The target is an anti-sigma factor antagonist from Acetobacteraceae, or possibly one domain of it.

Target sequence: MQIATREVGKVLVIDLAGRLDSRTAGEVGDRIDAIGTGTAHQVVLNLSGLDFVSSAGLRVILRLARLLQSFGGELQIGAAQPMVAEVLRTAGFDSLLRIHATEADALRAFAA

Starting minibinder sequence: SKETEKLVDERADEILEIQAPAIRKYFPKSYEELREELKDFLYELFEVIRENRESKKEEKNNQ

Folding the sequences together gives this model.
Amino acid sequence: MQIATREVGKVLVIDLAGRLDSRTAGEVGDRIDAIGTGTAHQVVLNLSGLDFVSSAGLRVILRLARLLQSFGGELQIGAAQPMVAEVLRTAGFDSLLRIHATEADALRAFAA
Amino acid sequence: SKETEKLVDERADEILEIQAPAIRKYFPKSYEELREELKDFLYELFEVIRENRESKKEEKNNQ
């Protein structure tokens, strides 16, 4: 499981690669806690490298979305692979946050 | 509610089916364990979605 962060303008981009499951969710959760003490309020979760997401992983995504919302920010998702994107939509995440085919689309949505 | 329970059951089954090849190849947990964990999450997510809708409704009424 790999986690990387990038700044694009005011937007923090978090790249997740590998599998997001019970074994890796803690590491991602720790990075989320660090974001909660930072200045970033606009976040894109880039899922282009994510091959699998379990219920523990979905819970981490939900936690991040709720954390950002609690101080006036927003989480958007971009570039999820077809299987992961279908899982997110089937779970109902598109009722809570915006999901885009590409990172560029998510960045554009924040700029609008 | 019974409507929510039925929806959660359906969505859990759909999600497991979407990821079935990965689950069969890599997962030691039983299908039923994975299903129950997924249902627990879906109940939580549905509650958050409902809560968000109620907050927006209250903001409108107060304006």
């Amino acid at each position: 499981m790999q986690i990387a962060t990038r700044e694009v303008g005011k937007v923090l981009v978090i790249d997740l690669a590998g599998r997001l499951d019970s074994r890796t969710a803690g590491e991602v959760g720790d990075r989320i806690d660090a974001i909660g003490t930072g200045t970033a309020h606009q976040v894109v979760l880039n899922l282009s490298g994510l091959d699998f997401v379990s219920s523990a992983g979905l819970r981490v995504i939900l936690r991040l979305a709720r954390l950002l919302q609690s101080f006036g920010g927003e989480l958007q998702i971009g570039a999820a692979q077809p299987m992961v994107a279908e899982v997110l939509r089937t779970a109902g995440f598109d009722s809570l946050l915006r999901i885009h085919a590409t990172e560029a689309d998510a960045l554009r949505a924040f700029a609008a | 509610s019974k409507e929510t329970e039925k929806l959660v059951d359906e969505r859990a089954d759909e999600i497991l089916e979407i990821q079935a090849p990965a689950i069969r190849k890599y997962f030691p947990k039983s299908y039923e364990e994975l299903r129950e964990e997924l249902k627990d999450f879906l109940y939580e997510l549905f509650e958050v979605i409902r809560e968000n809708r109620e907050s927006k409704k209250e903001e409108k009424n107060n304006q």

Every structure here, and every judgment that a mutation strengthens, weakens or maintains binding, comes from computation rather than measurement.

The first trial changes binder Leu42 to Phe, and the variant is predicted to bind more weakly than the starting design. Either side chain, set in the binder's second helix, rests against target Ala91. With the ring in place, however, binder Leu45 loses target Ala91 and Gly92, and binder Ile49 loses target Ser95. The extra bulk probably disturbs the fit farther along the helix, and the starting design remains the running best.

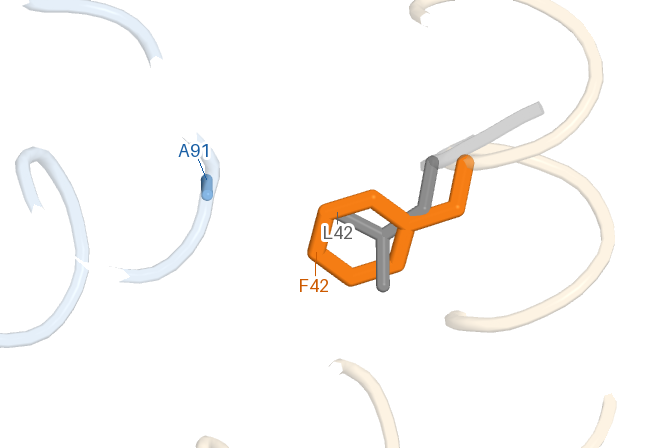
Leu42 to Phe beside target Ala91, with the old side chain in gray, the new one in orange and the target in blue. These views use one predicted model apiece and draw its polar contacts as dashes; the description keeps to bonds found in a majority of the models.

Trial 2 pairs Glu44 to Tyr with Leu45 to Gln, both in the second helix, and scores far below the running best. Glu44 forms a salt bridge with target Arg59, while Leu45 lies against target Leu62, Ala91, Gly92 and Phe93. The variant cannot be placed reliably on the target, so its contacts are unknown. Removing the charge or bringing an amide to a nonpolar patch could each be costly.

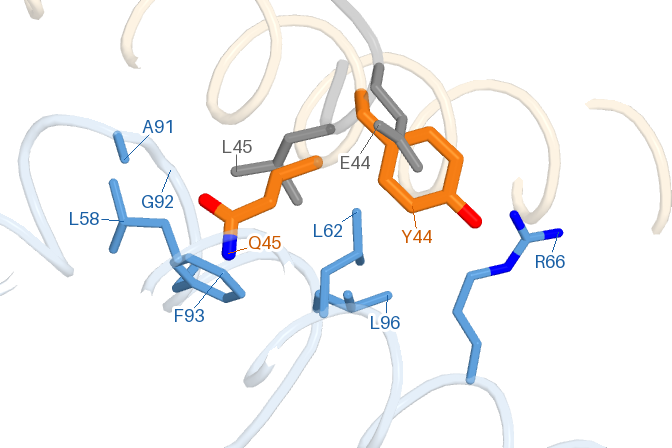
Glu44 to Tyr and Leu45 to Gln, overlaid on the earlier design's pose near target Leu62, Arg66, Ala91 and Phe93.

Ile18 to Val, Phe41 to His and Leu42 to Phe make up trial 3, a much poorer predicted binder. In the running best, Ile18 of the first helix touches target Met83, Glu86 and Val87, and Phe41 of the second sits among target Leu58, Arg59, Leu62 and Phe93. No dependable binding arrangement emerges for the variant. Phe42 is already unfavorable alone, and a shorter side chain at 18 or a more polar ring at 41 may add to the damage.

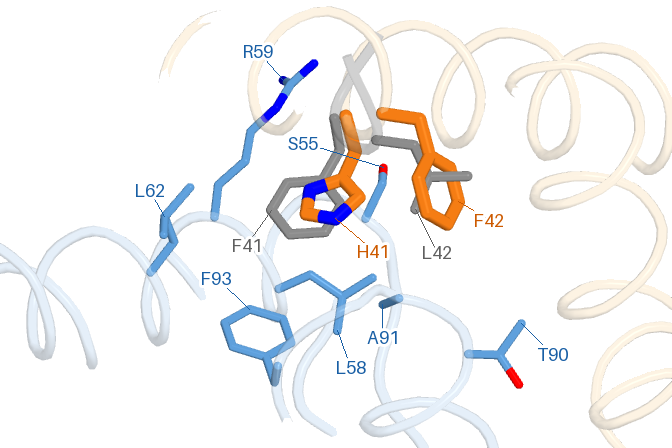
Phe41 to His and Leu42 to Phe near target Leu58, Leu62, Ala91 and Phe93.

Trial 4 combines Gln19 to Leu, Phe41 to Asp and Asn52 to Tyr, and is computed to be strongly unfavorable. Gln19, in the first helix, hydrogen-bonds to the backbone of target Val53, which leucine's side chain cannot do. Asn52, in the second, hydrogen-bonds to target Gln69. The variant's position is again uncertain. Aspartate is a natural suspect, since burying a charge among leucines is expensive, but the effects cannot be separated.

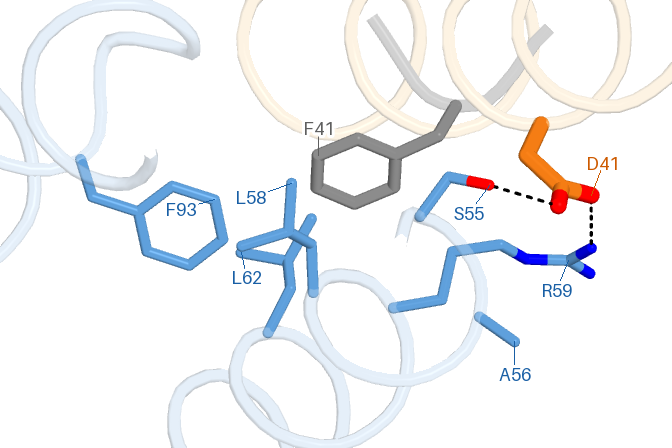
Phe41 to Asp among target Leu58, Arg59, Leu62 and Phe93.

With Glu14 to Lys, Asn52 to Val and Glu59 to Leu, trial 5 is predicted to bind more tightly. Lys14, in the first helix, keeps the glutamate's contact with target Thr90. Val52 gives up the hydrogen bond and only grazes target Gln69 and Leu96, and position 59 has no lasting contact before or after. Binder Arg11 gains a hydrogen bond to the backbone of target Ala91. Lysine may suit the neighborhood of acidic target Glu86, though no mutation can be credited individually. All three enter the running best.

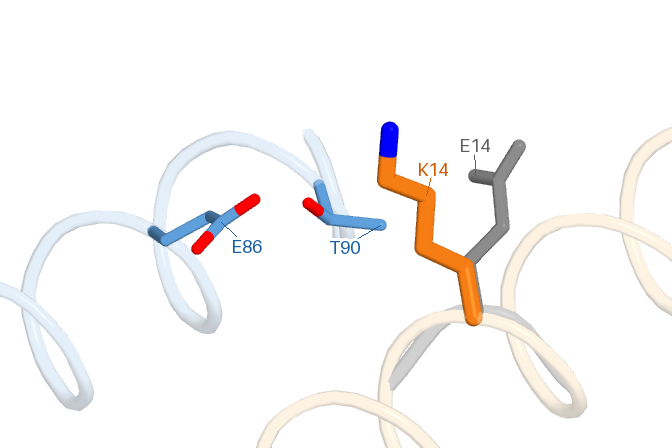
Glu14 to Lys beside target Glu86 and Thr90.

Trial 6 makes two mutations in the first helix, Arg11 to Tyr and Ile18 to Phe, and scores below the running best. Arg11 lies against target Thr90 and donates a hydrogen bond to the Ala91 backbone; tyrosine loses the bond and only skims Thr90. Phe18 keeps target Glu86 and Val87 and adds Thr90, and binder Val52 settles onto target Leu96. These gains may fail to repay the looser hold at 11, or the ring at 18 may itself fit poorly.

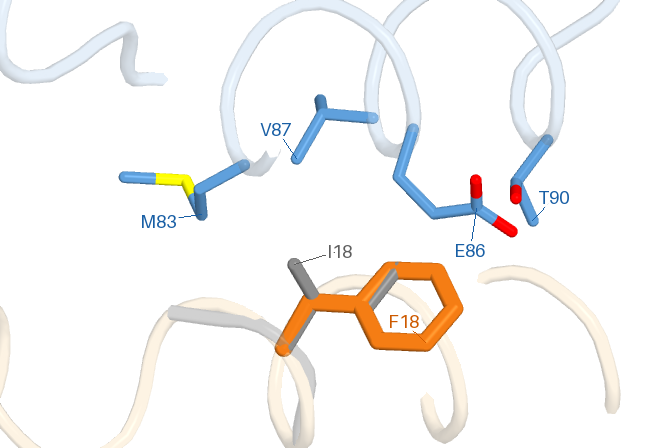
Ile18 to Phe against target Met83, Glu86, Val87 and Thr90.

Arg53 to Lys, in trial 7, leaves predicted binding essentially unchanged. The arginine, late in the second helix, only brushes target Ser95. Lysine makes no persistent contact, while binder Val52 moves closer to target Leu96. A swap that preserves charge at the edge of an interface often matters little, and the running best keeps Arg53.

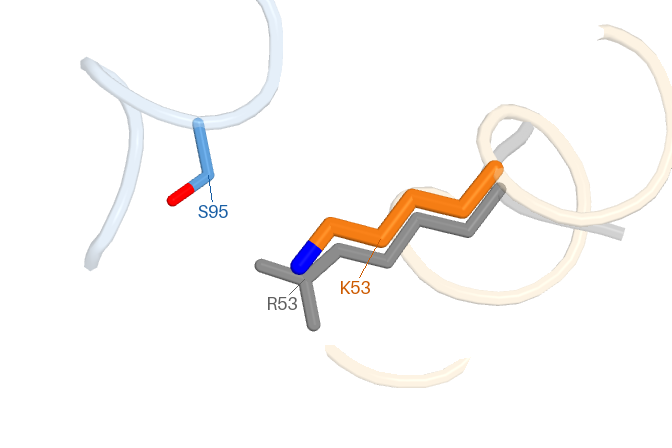
Arg53 to Lys near target Ser95.

Trial 8 introduces Ile15 to Gln, Leu38 to Phe and Leu45 to Ser, and is predicted to bind far more weakly. Ile15, in the first helix, covers target Val87, Thr90 and Ala91. From the second helix, Leu38 meets target Ser55, and Leu45 meets Ala91, Gly92 and Phe93. The modelling finds no convincing placement for the variant. Polar side chains at 15 and 45 plausibly strip hydrophobic cover from both sides of Ala91, and the ring at 38 may also crowd the fit.

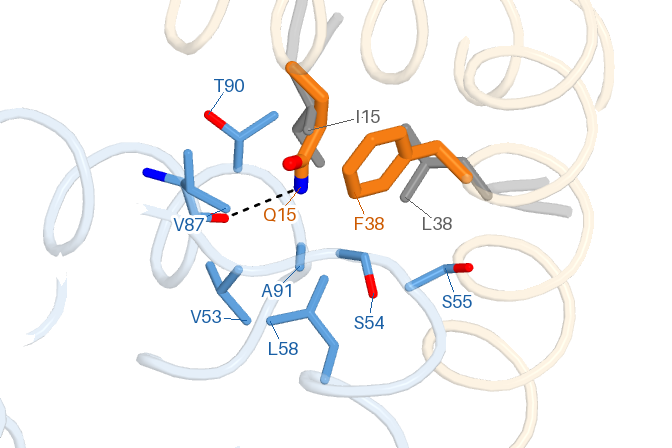
Ile15 to Gln and Leu38 to Phe near target Ser55, Val87, Thr90 and Ala91.

In trial 9, Ile15 to Gly alone gives a poorer predicted binder. Lacking a side chain, glycine scarcely reaches target Val87 and Thr90 and loses Ala91, and binder Leu38 also comes away from target Ser55. The isoleucine appears to supply useful nonpolar bulk. Glycine also tends to destabilize helices, which could contribute.

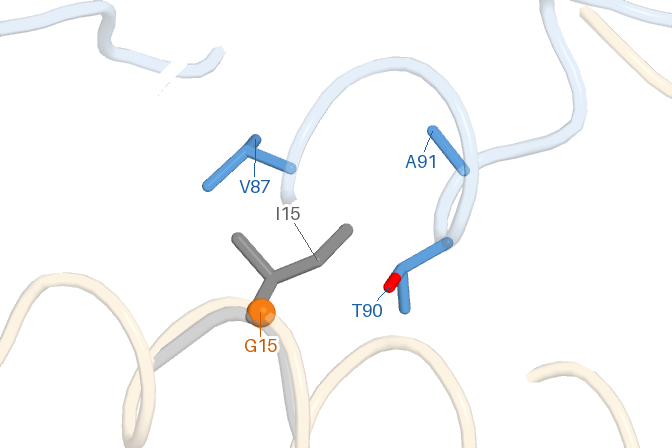
Ile15 to Gly opposite target Val87, Thr90 and Ala91.

Phe27 to Ser and Lys60 to Ile come together in trial 10, which scores above the running best. Phe27, in the loop between the helices, touches target Phe52 in the starting design but no longer has a steady contact by this stage. Ser27 has none either, nor does either residue at 60, near the binder's C-terminus. The contacts do not explain the gain. Both mutations are carried forward.

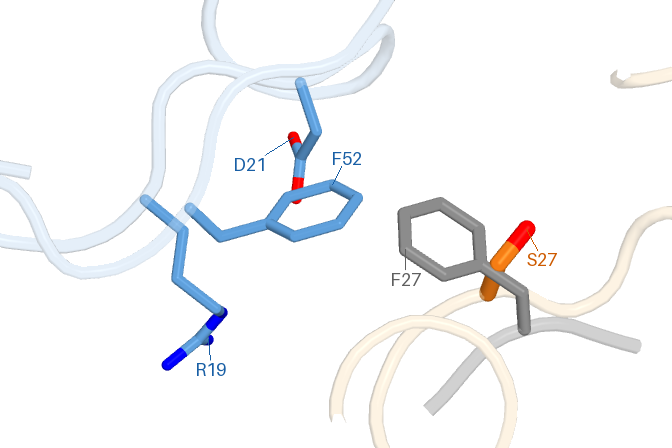
Phe27 to Ser, shown with target Arg19, Asp21 and Phe52.

Trial 11, Gln19 to Leu with Phe41 to Trp, is computed to be unfavorable. Leu19 still touches target Phe52, Met83 and Val87 but cannot bond to the Val53 backbone. Trp41 hydrogen-bonds to the backbone of target Leu58 and reaches Ala91, yet loses Leu62. Contacts shift elsewhere too: binder Glu37 gains a hydrogen bond to target Ser55, while binder Leu45 leaves target Gly92. Either the missing bond at 19 or the larger ring could be responsible, and the new hydrogen bonds do not rescue the design.

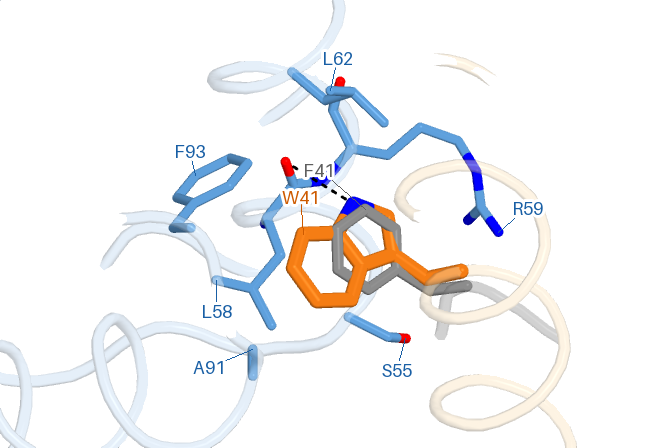
Phe41 to Trp among target Leu58, Arg59, Leu62, Ala91 and Phe93.

For trial 12 the mutations are Ile15 to Ser, Gln19 to Trp and Leu45 to Met, and the result scores far below the running best. Ser15, like glycine, hardly reaches target Val87 and Thr90 and loses Ala91. Trp19 retains the glutamine's contacts, including the backbone bond, and adds target Ser54. Met45 trades target Ala91 for Leu96, and binder Arg11 loses its bond to Ala91. This broad retreat from Ala91 is a plausible cause, though it cannot be assigned to a single mutation.

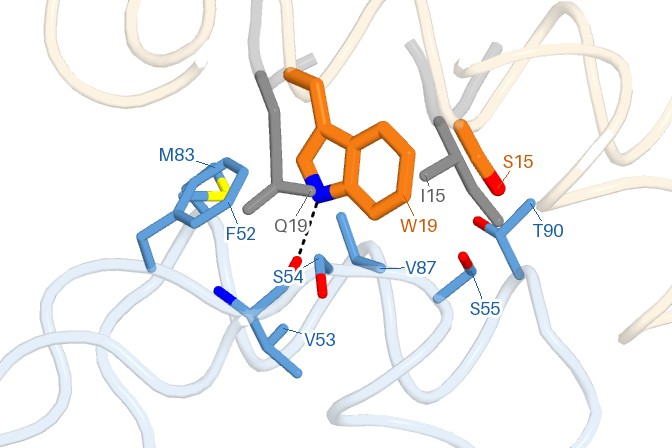
Ile15 to Ser and Gln19 to Trp near target Phe52, Val53, Val87 and Thr90.

Trial 13 changes Ile49 to Leu and Arg53 to Pro, and scores about level with the running best. Leu49 keeps target Ser95 and adds Leu96, while Pro53 lacks even the arginine's slight contact. Binder Ile60 now lies against target Leu96, Leu97 and Arg98, but binder Leu45 loses target Phe93. Proline usually disrupts a helix, so the far end of the second helix seems forgiving. Neither mutation is kept.

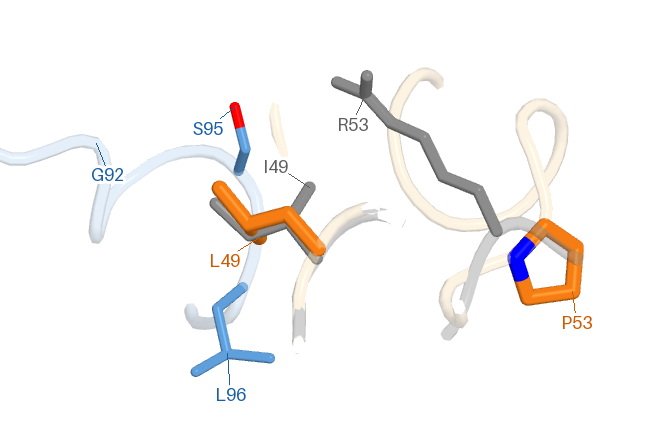
Ile49 to Leu and Arg53 to Pro near target Gly92, Ser95 and Leu96.

Lys14 to Leu, Glu51 to Lys and Val52 to Arg, in trial 14, are together computed to be roughly neutral. Leu14 touches target Thr90 as lysine does. Lys51 forfeits the salt bridge to target Arg66, and binder Arg11 loses its bond to target Ala91. In return, Arg52 rests on target Leu96 and hydrogen-bonds to its backbone, where valine only grazes it. Gains and losses may cancel, or these contacts may each count for little. The running best stands.

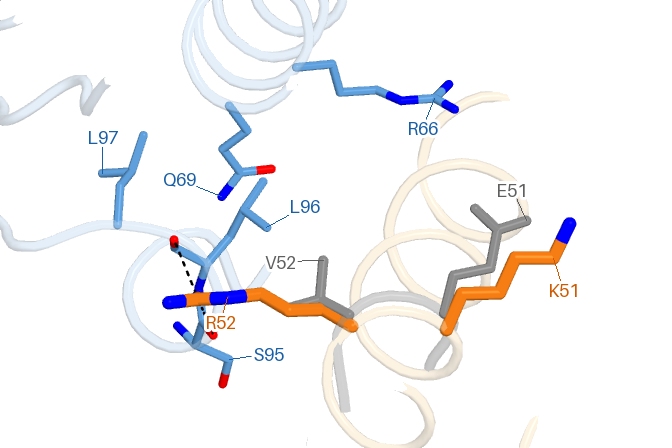
Glu51 to Lys and Val52 to Arg near target Arg66, Gln69 and Leu96.

Trial 15 makes Phe41 to His on its own, and the variant is predicted to bind much more weakly. Histidine still touches target Leu58, Arg59 and Leu62 but loses Phe93. Its smaller, more polar ring probably fills this hydrophobic site poorly and is costly to remove from water. This mutation could account for much of the drop in trial 3.

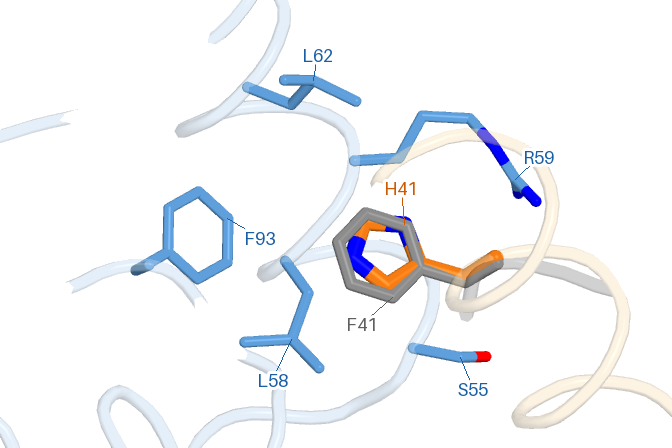
Phe41 to His among target Leu58, Arg59, Leu62 and Phe93.

Glu37 to Lys, in trial 16, yields a better predicted binder. Both side chains, early in the second helix, make only glancing contact with target Ser55 and Arg59. Meanwhile binder Gln19 loses target Met83, and binder Ala22 and Ile23 lose target Phe52. The contacts offer no clear reason for the improvement, especially as it places a positive charge near an arginine. Lys37 joins the running best.

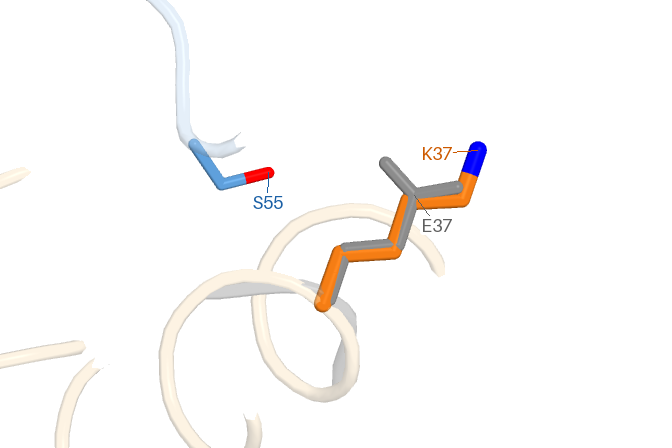
Glu37 to Lys beside target Ser55.

The design from trial 16 is the best overall, carrying Glu14 to Lys, Phe27 to Ser, Glu37 to Lys, Asn52 to Val, Glu59 to Leu and Lys60 to Ile. It scores far above the starting design, and its interface is predicted with confidence.

Final sequence: SKETEKLVDERADKILEIQAPAIRKYSPKSYEELREKLKDFLYELFEVIREVRESKKELINNQ

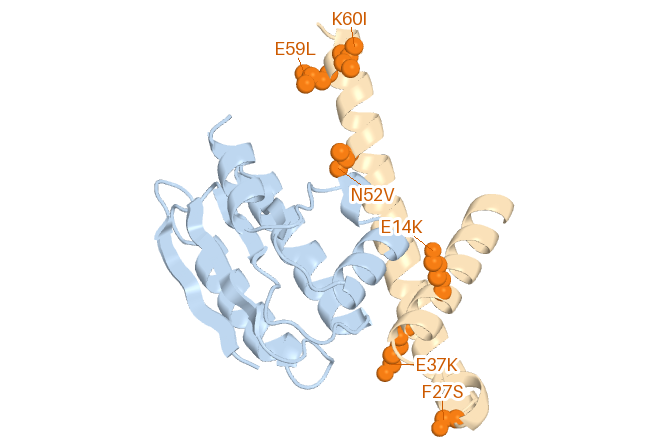
The final complex, with the target in pale blue, the binder in pale orange and side chains that differ from the start as orange spheres.

For this target, the predictions favor a well-fitted hydrophobic center presented by two helices. The clearest preferences are phenylalanine at binder position 41, against target Leu58, Leu62 and Phe93, and a substantial nonpolar side chain such as isoleucine at 15, against target Val87, Thr90 and Ala91. Leucine is preferred to phenylalanine at 42. Leucine at 45 also appears to matter, although it is only ever changed alongside other residues.

Around this center, the best design keeps Arg11 bonded to the backbone of target Thr90 and Ala91, Gln19 bonded to the backbone of target Val53, and Glu44 and Glu51 paired with target Arg59 and Arg66. None of these is tested alone, and the bridge at 51 can be lost without net cost in one combination. The predictions argue against small or polar replacements in the center, and extra bulk there brings no benefit where tried. All the predicted gains come from the rim or from positions without steady contact, so they favor preserving the center while varying its surroundings.